# Changing a minibinder against an RNI-like protein

The starting design is an 87-residue minibinder that lays its first helix across the strands and loops of an RNI-like protein from Gigasporaceae. The target sequence may be one domain of that protein.

Target: MKYLNISYCKNITDKSIYEIAESCHSLEFLYIAGLKYINESIAHLSPNIRYLDLAFCHNITNGVISKIARLYSNLEYIDLSGCKNITDVSICDIAHYCQKLEHFDISSCDISDLAIEKIATSSNNLKFLNIQLCGGISENAVKKLNSNIKVKGID

Starting design: QSPSGRIKIRFSDDPDEIVTVYVTRESFNALKFLGKWKAALKVQGRSEEESLTDDVREAYDVVERLAEELSPDKFRRLMNAWYEIVQ

Structure prediction before any mutation:
Amino acid sequence: MKYLNISYCKNITDKSIYEIAESCHSLEFLYIAGLKYINESIAHLSPNIRYLDLAFCHNITNGVISKIARLYSNLEYIDLSGCKNITDVSICDIAHYCQKLEHFDISSCDISDLAIEKIATSSNNLKFLNIQLCGGISENAVKKLNSNIKVKGID
Amino acid sequence: QSPSGRIKIRFSDDPDEIVTVYVTRESFNALKFLGKWKAALKVQGRSEEESLTDDVREAYDVVERLAEELSPDKFRRLMNAWYEIVQ
């Protein structure tokens, strides 16, 4: 099984995700948006993950994202929109370790110019970046991004 | 920047007109949440009525308040374009 979408399913917990990890060793596309009770189990999935949708997964922490960044080096797409318990640390780790990343959605995340500057120096394959509703991101930080990147969330 | 902590959203549903609305972070999050929820249900073959949760109801409450804050025309145009806006 290479594709699974369980976004917004009721009552999904880390236990549920561990069961998926145990039976699905070939996952490449995983959509688990809106699962507010998951955290640790996400770092135990298939290392072949290319597409990961974590939007509105409110319980996810910097620690888990740091593990994900190191483990899922084939990541091409990640959506972290509305993940309220992550900061620049998570974004910087994704930018540093996920060298195949093409699509990065960090809209409505609590991040600063530091994260943008790390993306600018480290995410060399990035094609799309969403920073809508991140607040105080300066024009100067955005100007450091490669001009090939489509950036959403600047005036 | 936006007045009163609101964020400016610009979109076009007419080639000769750009619509500008000001929304809170809460309203933007609710719109994005609902858009992604509806898209997920369509892929999964699930009905909206049977898939309501407290989080979904809360997001709809926020959107209802947004409808009260915007002109009826701006709200209707925003709702028609919201999937593209919040992606």
């Amino acid at each position: 099984m290479k594709y699974l979408n369980i976004s917004y399913c009721k009552n999904i917990t880390d236990k549920s995700i561990y069961e998926i990890a145990e039976s699905c060793h070939s996952l490449e596309f995983l959509y688990i948006a809106g699962l507010k009770y998951i955290n640790e189990s996400i770092a135990h999935l298939s290392p072949n993950i290319r597409y990961l949708d974590l939007a509105f997964c409110h319980n996810i922490t910097n620690g888990v994202i740091s593990k994900i960044a190191r483990l899922y080096s084939n990541l091409e797409y990640i959506d972290l929109s509305g993940c309220k318990n992550i900061t620049d640390v998570s974004i910087c780790d994704i930018a540093h370790y996920c060298q195949k990343l093409e699509h990065f959605d960090i809209s409505s995340c609590d991040i600063s110019d530091l994260a943008i500057e790390k993306i600018a120096t480290s995410s060399n394959n990035l094609k799309f970046l969403n920073i809508q509703l991140c607040g105080g991101i300066s024009e100067n930080a955005v100007k450091k991004l490669n001009s090939n990147i489509k950036v959403k969330g600047i005036d | 920047q936006s007045p009163s902590g609101r964020i400016k959203i610009r979109f076009s549903d007419d080639p000769d007109e750009i619509v500008t609305v000001y929304v809170t972070r809460e309203s933007f999050n609710a719109l994005k949440f609902l858009g992604k929820w509806k898209a997920a249900l369509k892929v999964q073959g699930r009905s909206e009525e049977e898939s309501l949760t407290d989080d979904v109801r809360e997001a709809y409450d926020v959107v209802e308040r947004l409808a009260e804050e915007l002109s009826p025309d701006k709200f209707r145009r925003l709702m028609n374009a919201w999937y593209e806006i919040v992606q």

The binder's helix 1 runs from target L133 past F56 to Y8. A binder loop reaches target C9 and K10, and strand 3 meets target K152. Every structure and every effect on binding described here comes from computation, not experiment.

Each step changes the template, meaning the best design so far, and is compared with it. All changes are to the binder.

## Step 1: I7L and F28A

Problem: What happens with I7L in strand 1 and F28A in helix 1?

Solution: The variant ranks far worse and is dropped. Both original side chains rest on target L133, and F28 also touches target Q132. The variant cannot be placed reliably. Removing the aromatic ring plausibly leaves a gap, though I7L may contribute.

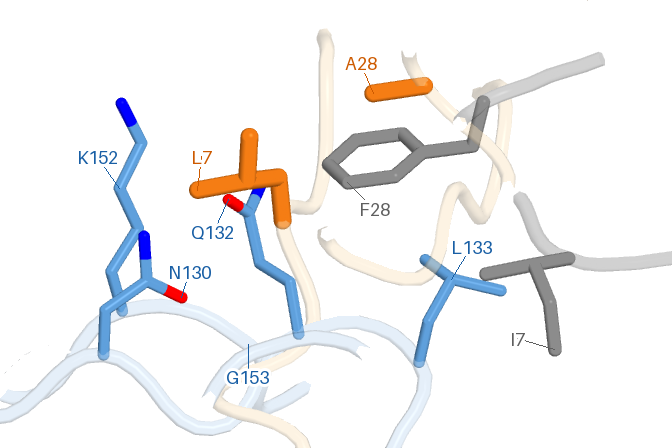
F28A and I7L overlaid on the earlier pose near target Q132 and L133, with old side chains gray, new ones orange and target residues blue. Dashes in these pictures mark polar contacts in a single prediction; the text counts only contacts that most of the models share.

## Step 2: T53D and Q87K

Problem: How does the design fare with T53D in a loop and Q87K at the C-terminus?

Solution: It ranks about the same, so the template stays. T53 lies against target K10, which D53 only grazes despite its opposite charge. K87 loses the backbone hydrogen bond from Q87 to target K152. Both contacts appear dispensable.

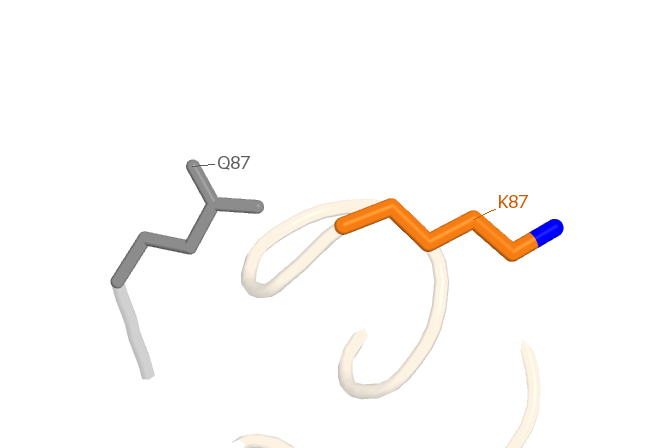
Q87K with the old binder overlaid on the new pose and no target residue near enough to draw.

## Step 3: K32V and K36Y

Problem: What follows from K32V and K36Y, one turn apart on helix 1?

Solution: The pair is computed to be strongly unfavorable and is not kept. Binder K32 lies against target F56 and S81, forms a salt bridge with D105 and hydrogen-bonds to S107. Binder K36 touches target Y8 and A55 and pairs with D53 and D79. No dependable pose emerges for the variant, probably because neutral side chains leave those aspartates without countercharges.

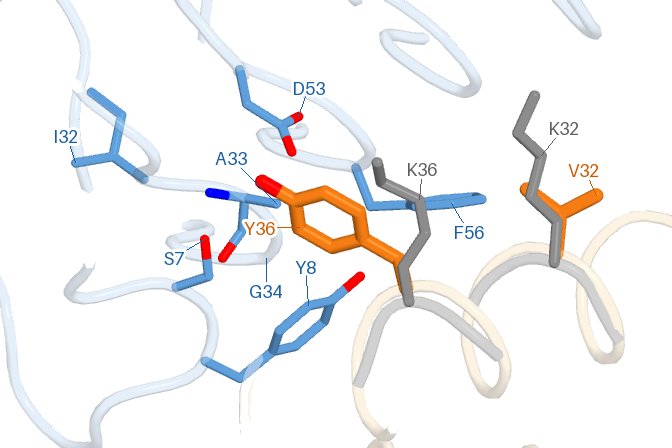
K36Y and K32V overlaid on the earlier pose near target Y8, D53 and F56.

## Step 4: K32V and K36F

Problem: What if K32V is paired with K36F?

Solution: This is also a far poorer predicted binder, and the template stands. Both lysines' salt bridges are again forfeited, and the pose is uncertain. An aromatic ring, with or without a hydroxyl, seems a poor match for this acidic patch, although K32V could explain both results.

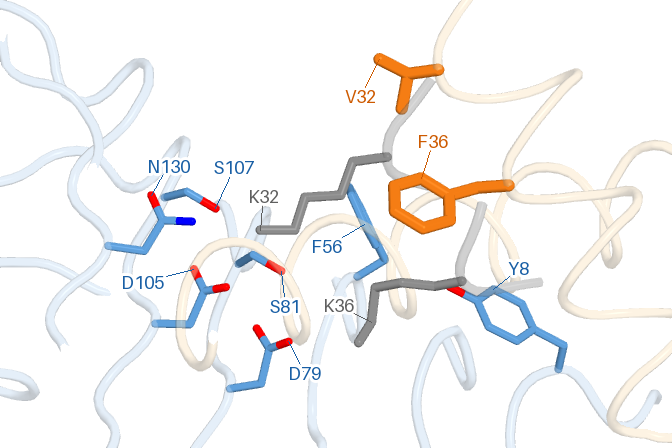
K36F and K32V overlaid on the earlier pose near target F56, D79 and D105.

## Step 5: R25N and R46T

Problem: What is the effect of R25N in helix 1 with R46T in a loop?

Solution: The design ranks worse and is set aside. N25 still touches target L133 but loses the arginine's hydrogen bond to its backbone. R46 bonds to the backbone of target Y8 and touches C9, whereas T46 makes no lasting contact. The shorter side chains probably lack the reach.

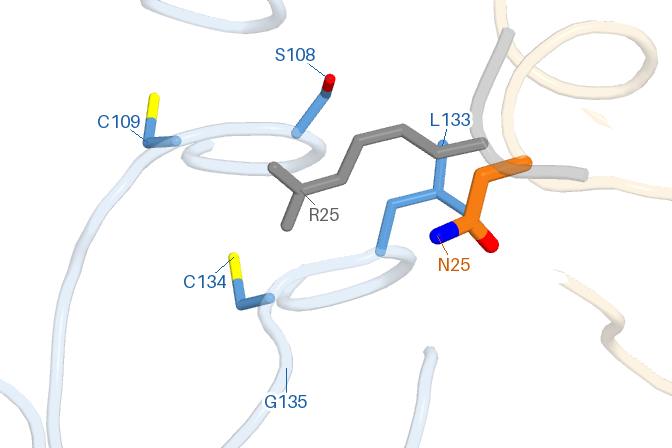
R25N beside target S108, L133 and C134.

## Step 6: N29D and L52E

Problem: How do N29D in helix 1 and L52E in a loop affect the design?

Solution: The result is a far better predicted binder and becomes the template. D29 keeps the asparagine's packing on target F56 and hydrogen bond to S108, and adds a salt bridge with target K84. E52, like the leucine, only brushes target K10.

Elsewhere, binder P3 gains contact with target C134 and G135, while binder R25 comes near the like-charged K84. The contacts from binder I7 to target L133 and from binder Q87 to target K152 disappear. The added charge pairing is a plausible source of the gain, but neither change is tested alone.

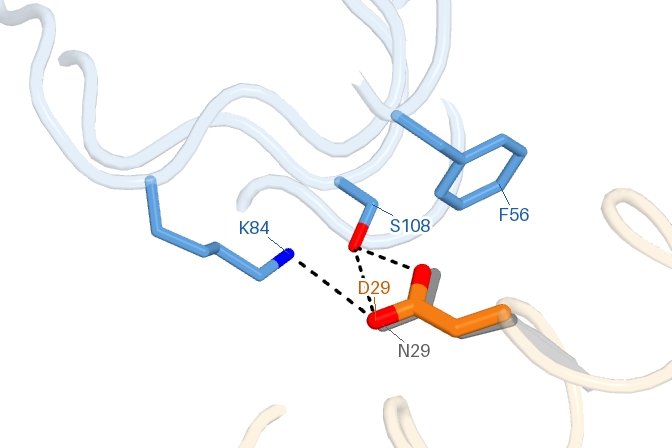
N29D beside target F56, K84 and S108.

## Step 7: Y22N and K38R

Problem: What comes of Y22N in strand 2 and K38R in helix 1?

Solution: The pair is computed to be roughly neutral and is not carried forward. Neither position touches the target consistently before or after, which fits the unchanged ranking.

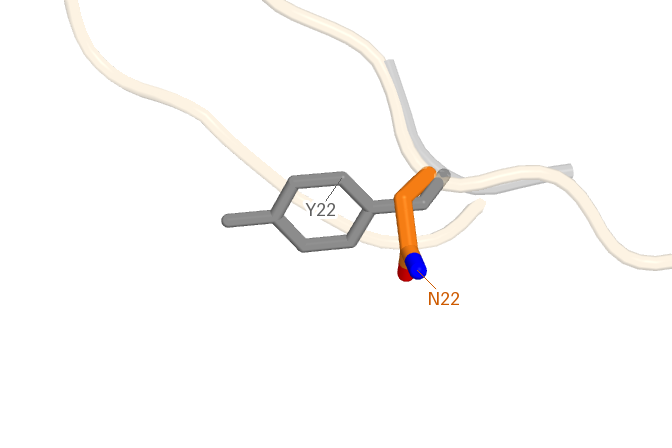
Y22N, with no target residue close enough to show.

## Step 8: K32E and F33Y

Problem: What do the neighboring helix changes K32E and F33Y do?

Solution: They rank far worse, leaving the template as it is. E32 still touches target F56 but loses S81, D105 and S107. Y33 sits against target Y8 and F56 as the phenylalanine does. Binder K36 picks up target D105 and S81, and binder I7 regains L133, while P3 and R25 lose contacts. Placing a negative charge near the target's aspartates is the likelier cause.

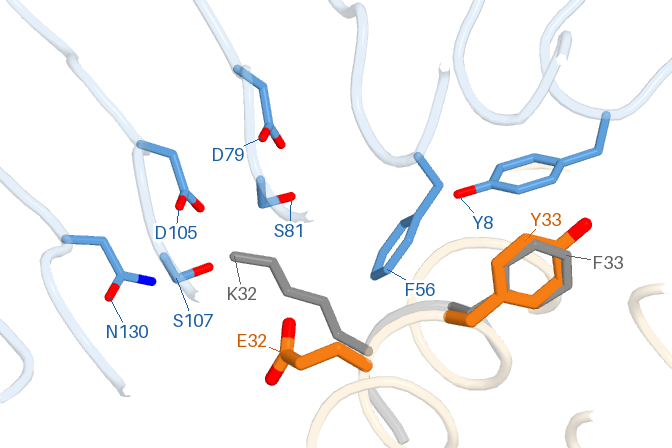
K32E and F33Y near target Y8, F56, D105 and S107.

## Step 9: S4T and Y83F

Problem: How does the binder respond to S4T in strand 1 and Y83F in strand 3?

Solution: The changes are computed to be favorable, and both enter the template. Position 4 only skims target L133 either way, position 83 makes no persistent contact, and binder P3 loses target C134. The contacts do not explain the gain. Threonine generally suits strands, so an effect on the binder's own fold is possible.

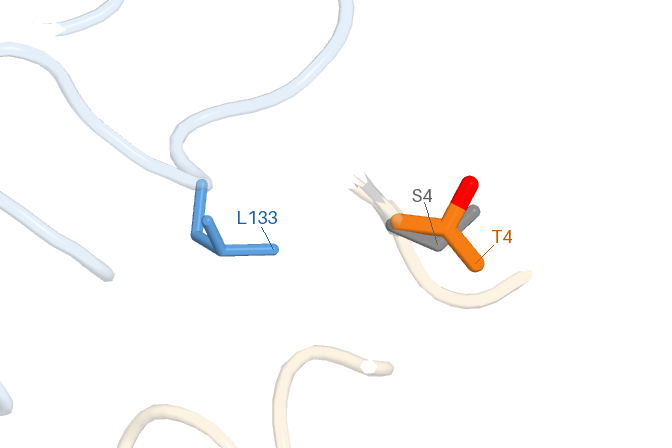
S4T beside target L133.

## Step 10: K32N and V86E

Problem: Where do K32N in helix 1 and V86E in strand 3 leave the design?

Solution: It ranks far worse and is discarded. N32 retains only target F56, while position 86 remains at the fringe of target K152. Binder K36 gains target D105 but loses Y8, D53 and A55. Added contacts from binder Q44 and R46 do not compensate. One lysine apparently cannot serve the whole acidic patch, though V86E may also matter.

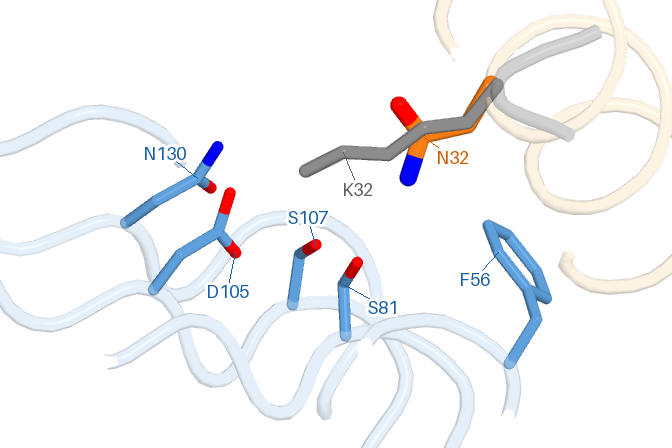
K32N near target F56, D105 and S107.

## Step 11: F28I and A40H

Problem: What results from F28I and A40H, both in helix 1?

Solution: The combination is computed to be strongly unfavorable and is not adopted. In the template, F28 covers target S107, S108, Q132 and L133, and A40 sits against target Y8. The variant has no trustworthy pose. Isoleucine may cover too little surface, histidine may crowd the alanine's space, or both.

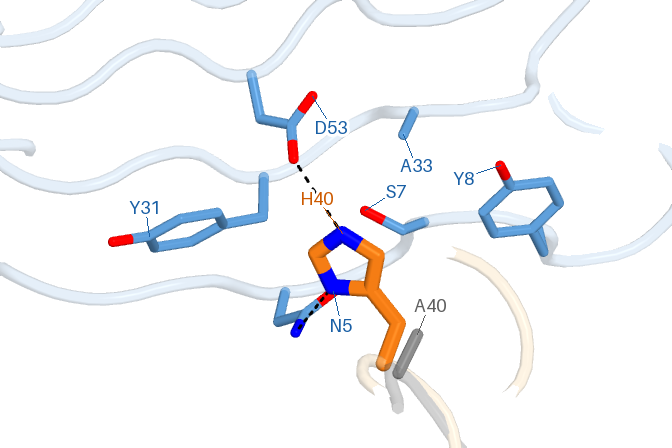
A40H near target N5, S7 and Y8.

## Step 12: W37Y and E52L

Problem: What about W37Y in helix 1 with E52L, which restores the starting loop residue?

Solution: This is a poorer predicted binder, so the template holds. Y37 still lies against target Y8, and position 52 stays marginal to target K10. Binder F33 gains a backbone hydrogen bond to Y8, while binder A40 loses contact with it. A smaller ring may seat Y8 less well, but the lost glutamate could also count.

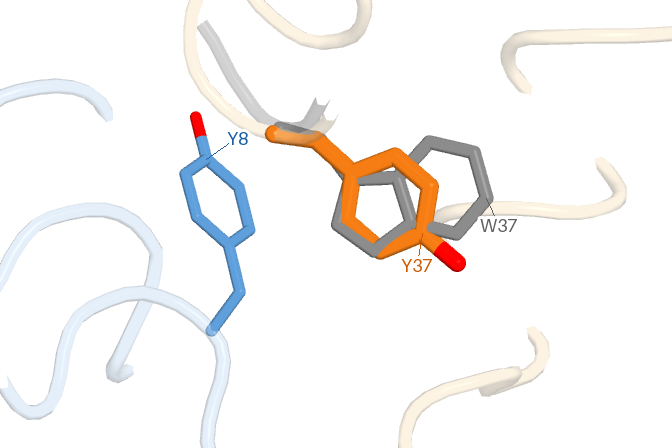
W37Y beside target Y8.

## Step 13: P3L and R25Q

Problem: How do P3L near the N-terminus and R25Q in helix 1 compare with the template?

Solution: They rank worse and are left behind. L3 adds target C134 to the proline's contacts with L133 and G135. In this template, R25 touches target S108, bonds to the backbones of C109, L133 and C134, and forms a salt bridge with D110. Q25 keeps only L133. As with asparagine, a neutral amide seems unable to replace arginine's long, charged, multiply bonding side chain.

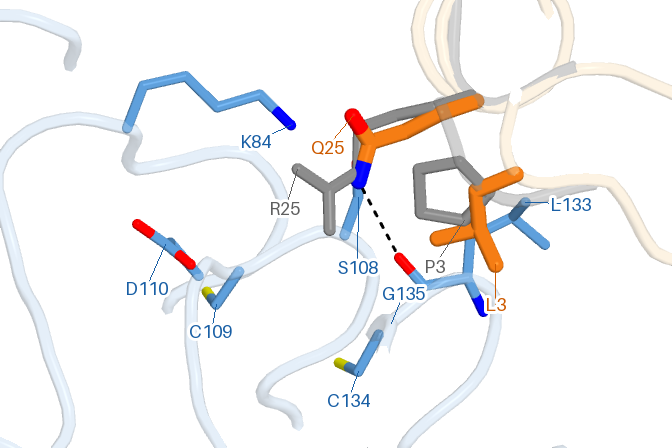
R25Q and P3L near target C109, D110, L133 and C134.

## Step 14: G5D and W37M

Problem: What happens when G5D in strand 1 accompanies W37M in helix 1?

Solution: The variant ranks far worse, and the template is retained. Position 5 still only grazes target L133, and M37 still touches target Y8. Binder R25 trades its bond to target C134 for bonds to S108, and binder K8 meets target D155. Binder P3 loses target G135, and binder E50 loses its bond to target K10. Methionine may cover Y8 less well than tryptophan, or replacing glycine may strain the fold.

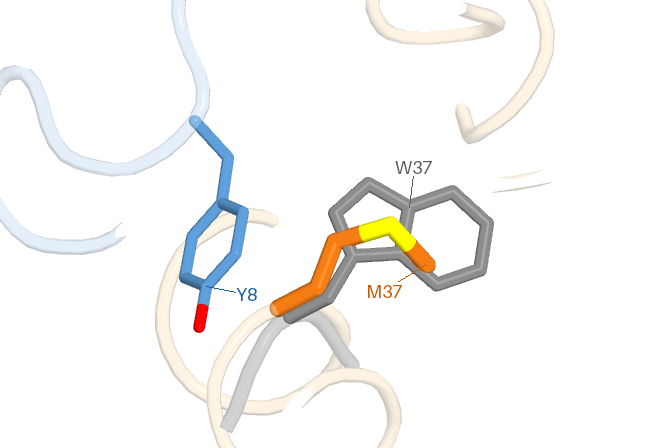
W37M beside target Y8.

## Step 15: R46P and E50G

Problem: What is the effect of the loop changes R46P and E50G?

Solution: They give a far poorer predicted binder and are not kept. P46 loses the arginine's contact with target C9, and G50 loses the backbone hydrogen bond to target K10. The pose shifts, costing binder R25 its bonds to target L133 and C134, and binder A40 its contact with target Y8. Rigid proline and flexible glycine may reshape the loop enough to disturb the helix.

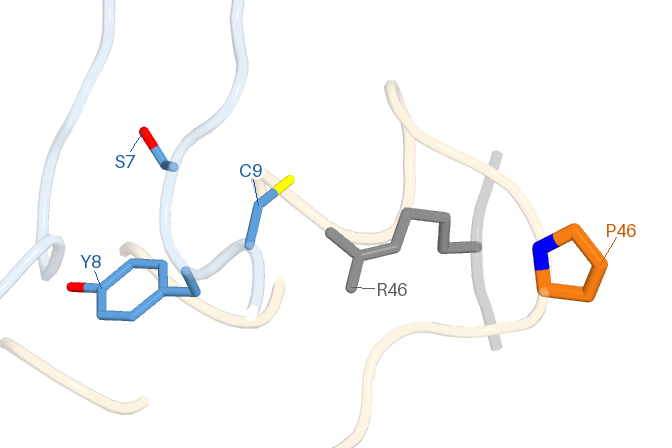
R46P near target S7, Y8 and C9.

## Step 16: D29I and I85V

Problem: How does the design fare with D29I in helix 1 and I85V in strand 3?

Solution: It ranks far worse, so the template is unchanged. I29 touches target F56 and S108 but cannot make the aspartate's hydrogen bond to S108. V85 loses the backbone bond to target K152, and binder R25 loses its bond to target C109. Position 29 probably needs a polar tip, though either change could be responsible.

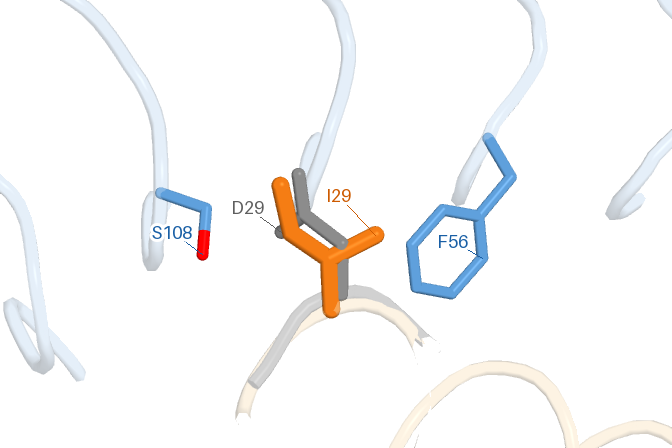
D29I beside target F56 and S108.

## The resulting design

The overall best is the template from step 9, carrying S4T, N29D, L52E and Y83F. It is a far better predicted binder than the start, with a confidently modelled interface.

Final design: QSPTGRIKIRFSDDPDEIVTVYVTRESFDALKFLGKWKAALKVQGRSEEESETDDVREAYDVVERLAEELSPDKFRRLMNAWFEIVQ

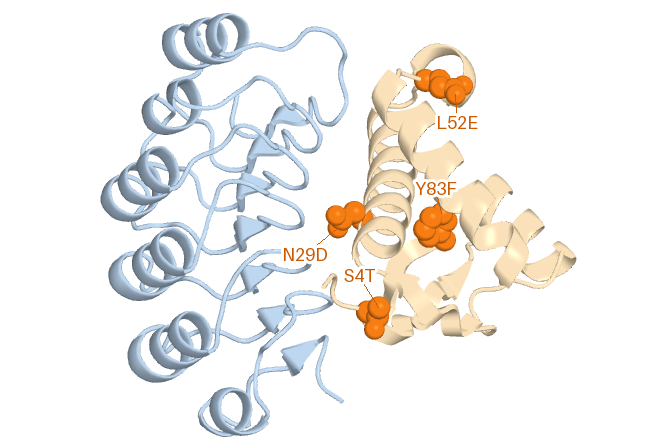
The final complex, with the target pale blue, the binder pale orange and side chains that differ from the start as orange spheres.

## What this target wants from a binder

Because the changes come in pairs, preferences at single positions are inferences. The predictions favor a helix carrying two lysines, K32 and K36, toward target D53, D79 and D105. They favor arginine at binder position 25 for target D110 and the nearby backbone. At position 29 they favor aspartate, which bonds to target S108, although its salt bridge with K84 does not persist in the final model.

Aromatic packing surrounds these polar contacts: binder F28 over target Q132 and L133, F33 against Y8 and F56, and W37 against Y8, with a small A40 alongside. Binder R46 and the backbone of E50 hold the edge at target C9 and K10. Binder positions 22, 38, 53 and 87 appear more tolerant.

The predictions argue against neutralizing the lysines or reversing the charge at 32, shortening R25, shrinking F28 or W37, enlarging A40, making position 29 hydrophobic, and putting proline and glycine together into the contacting loop.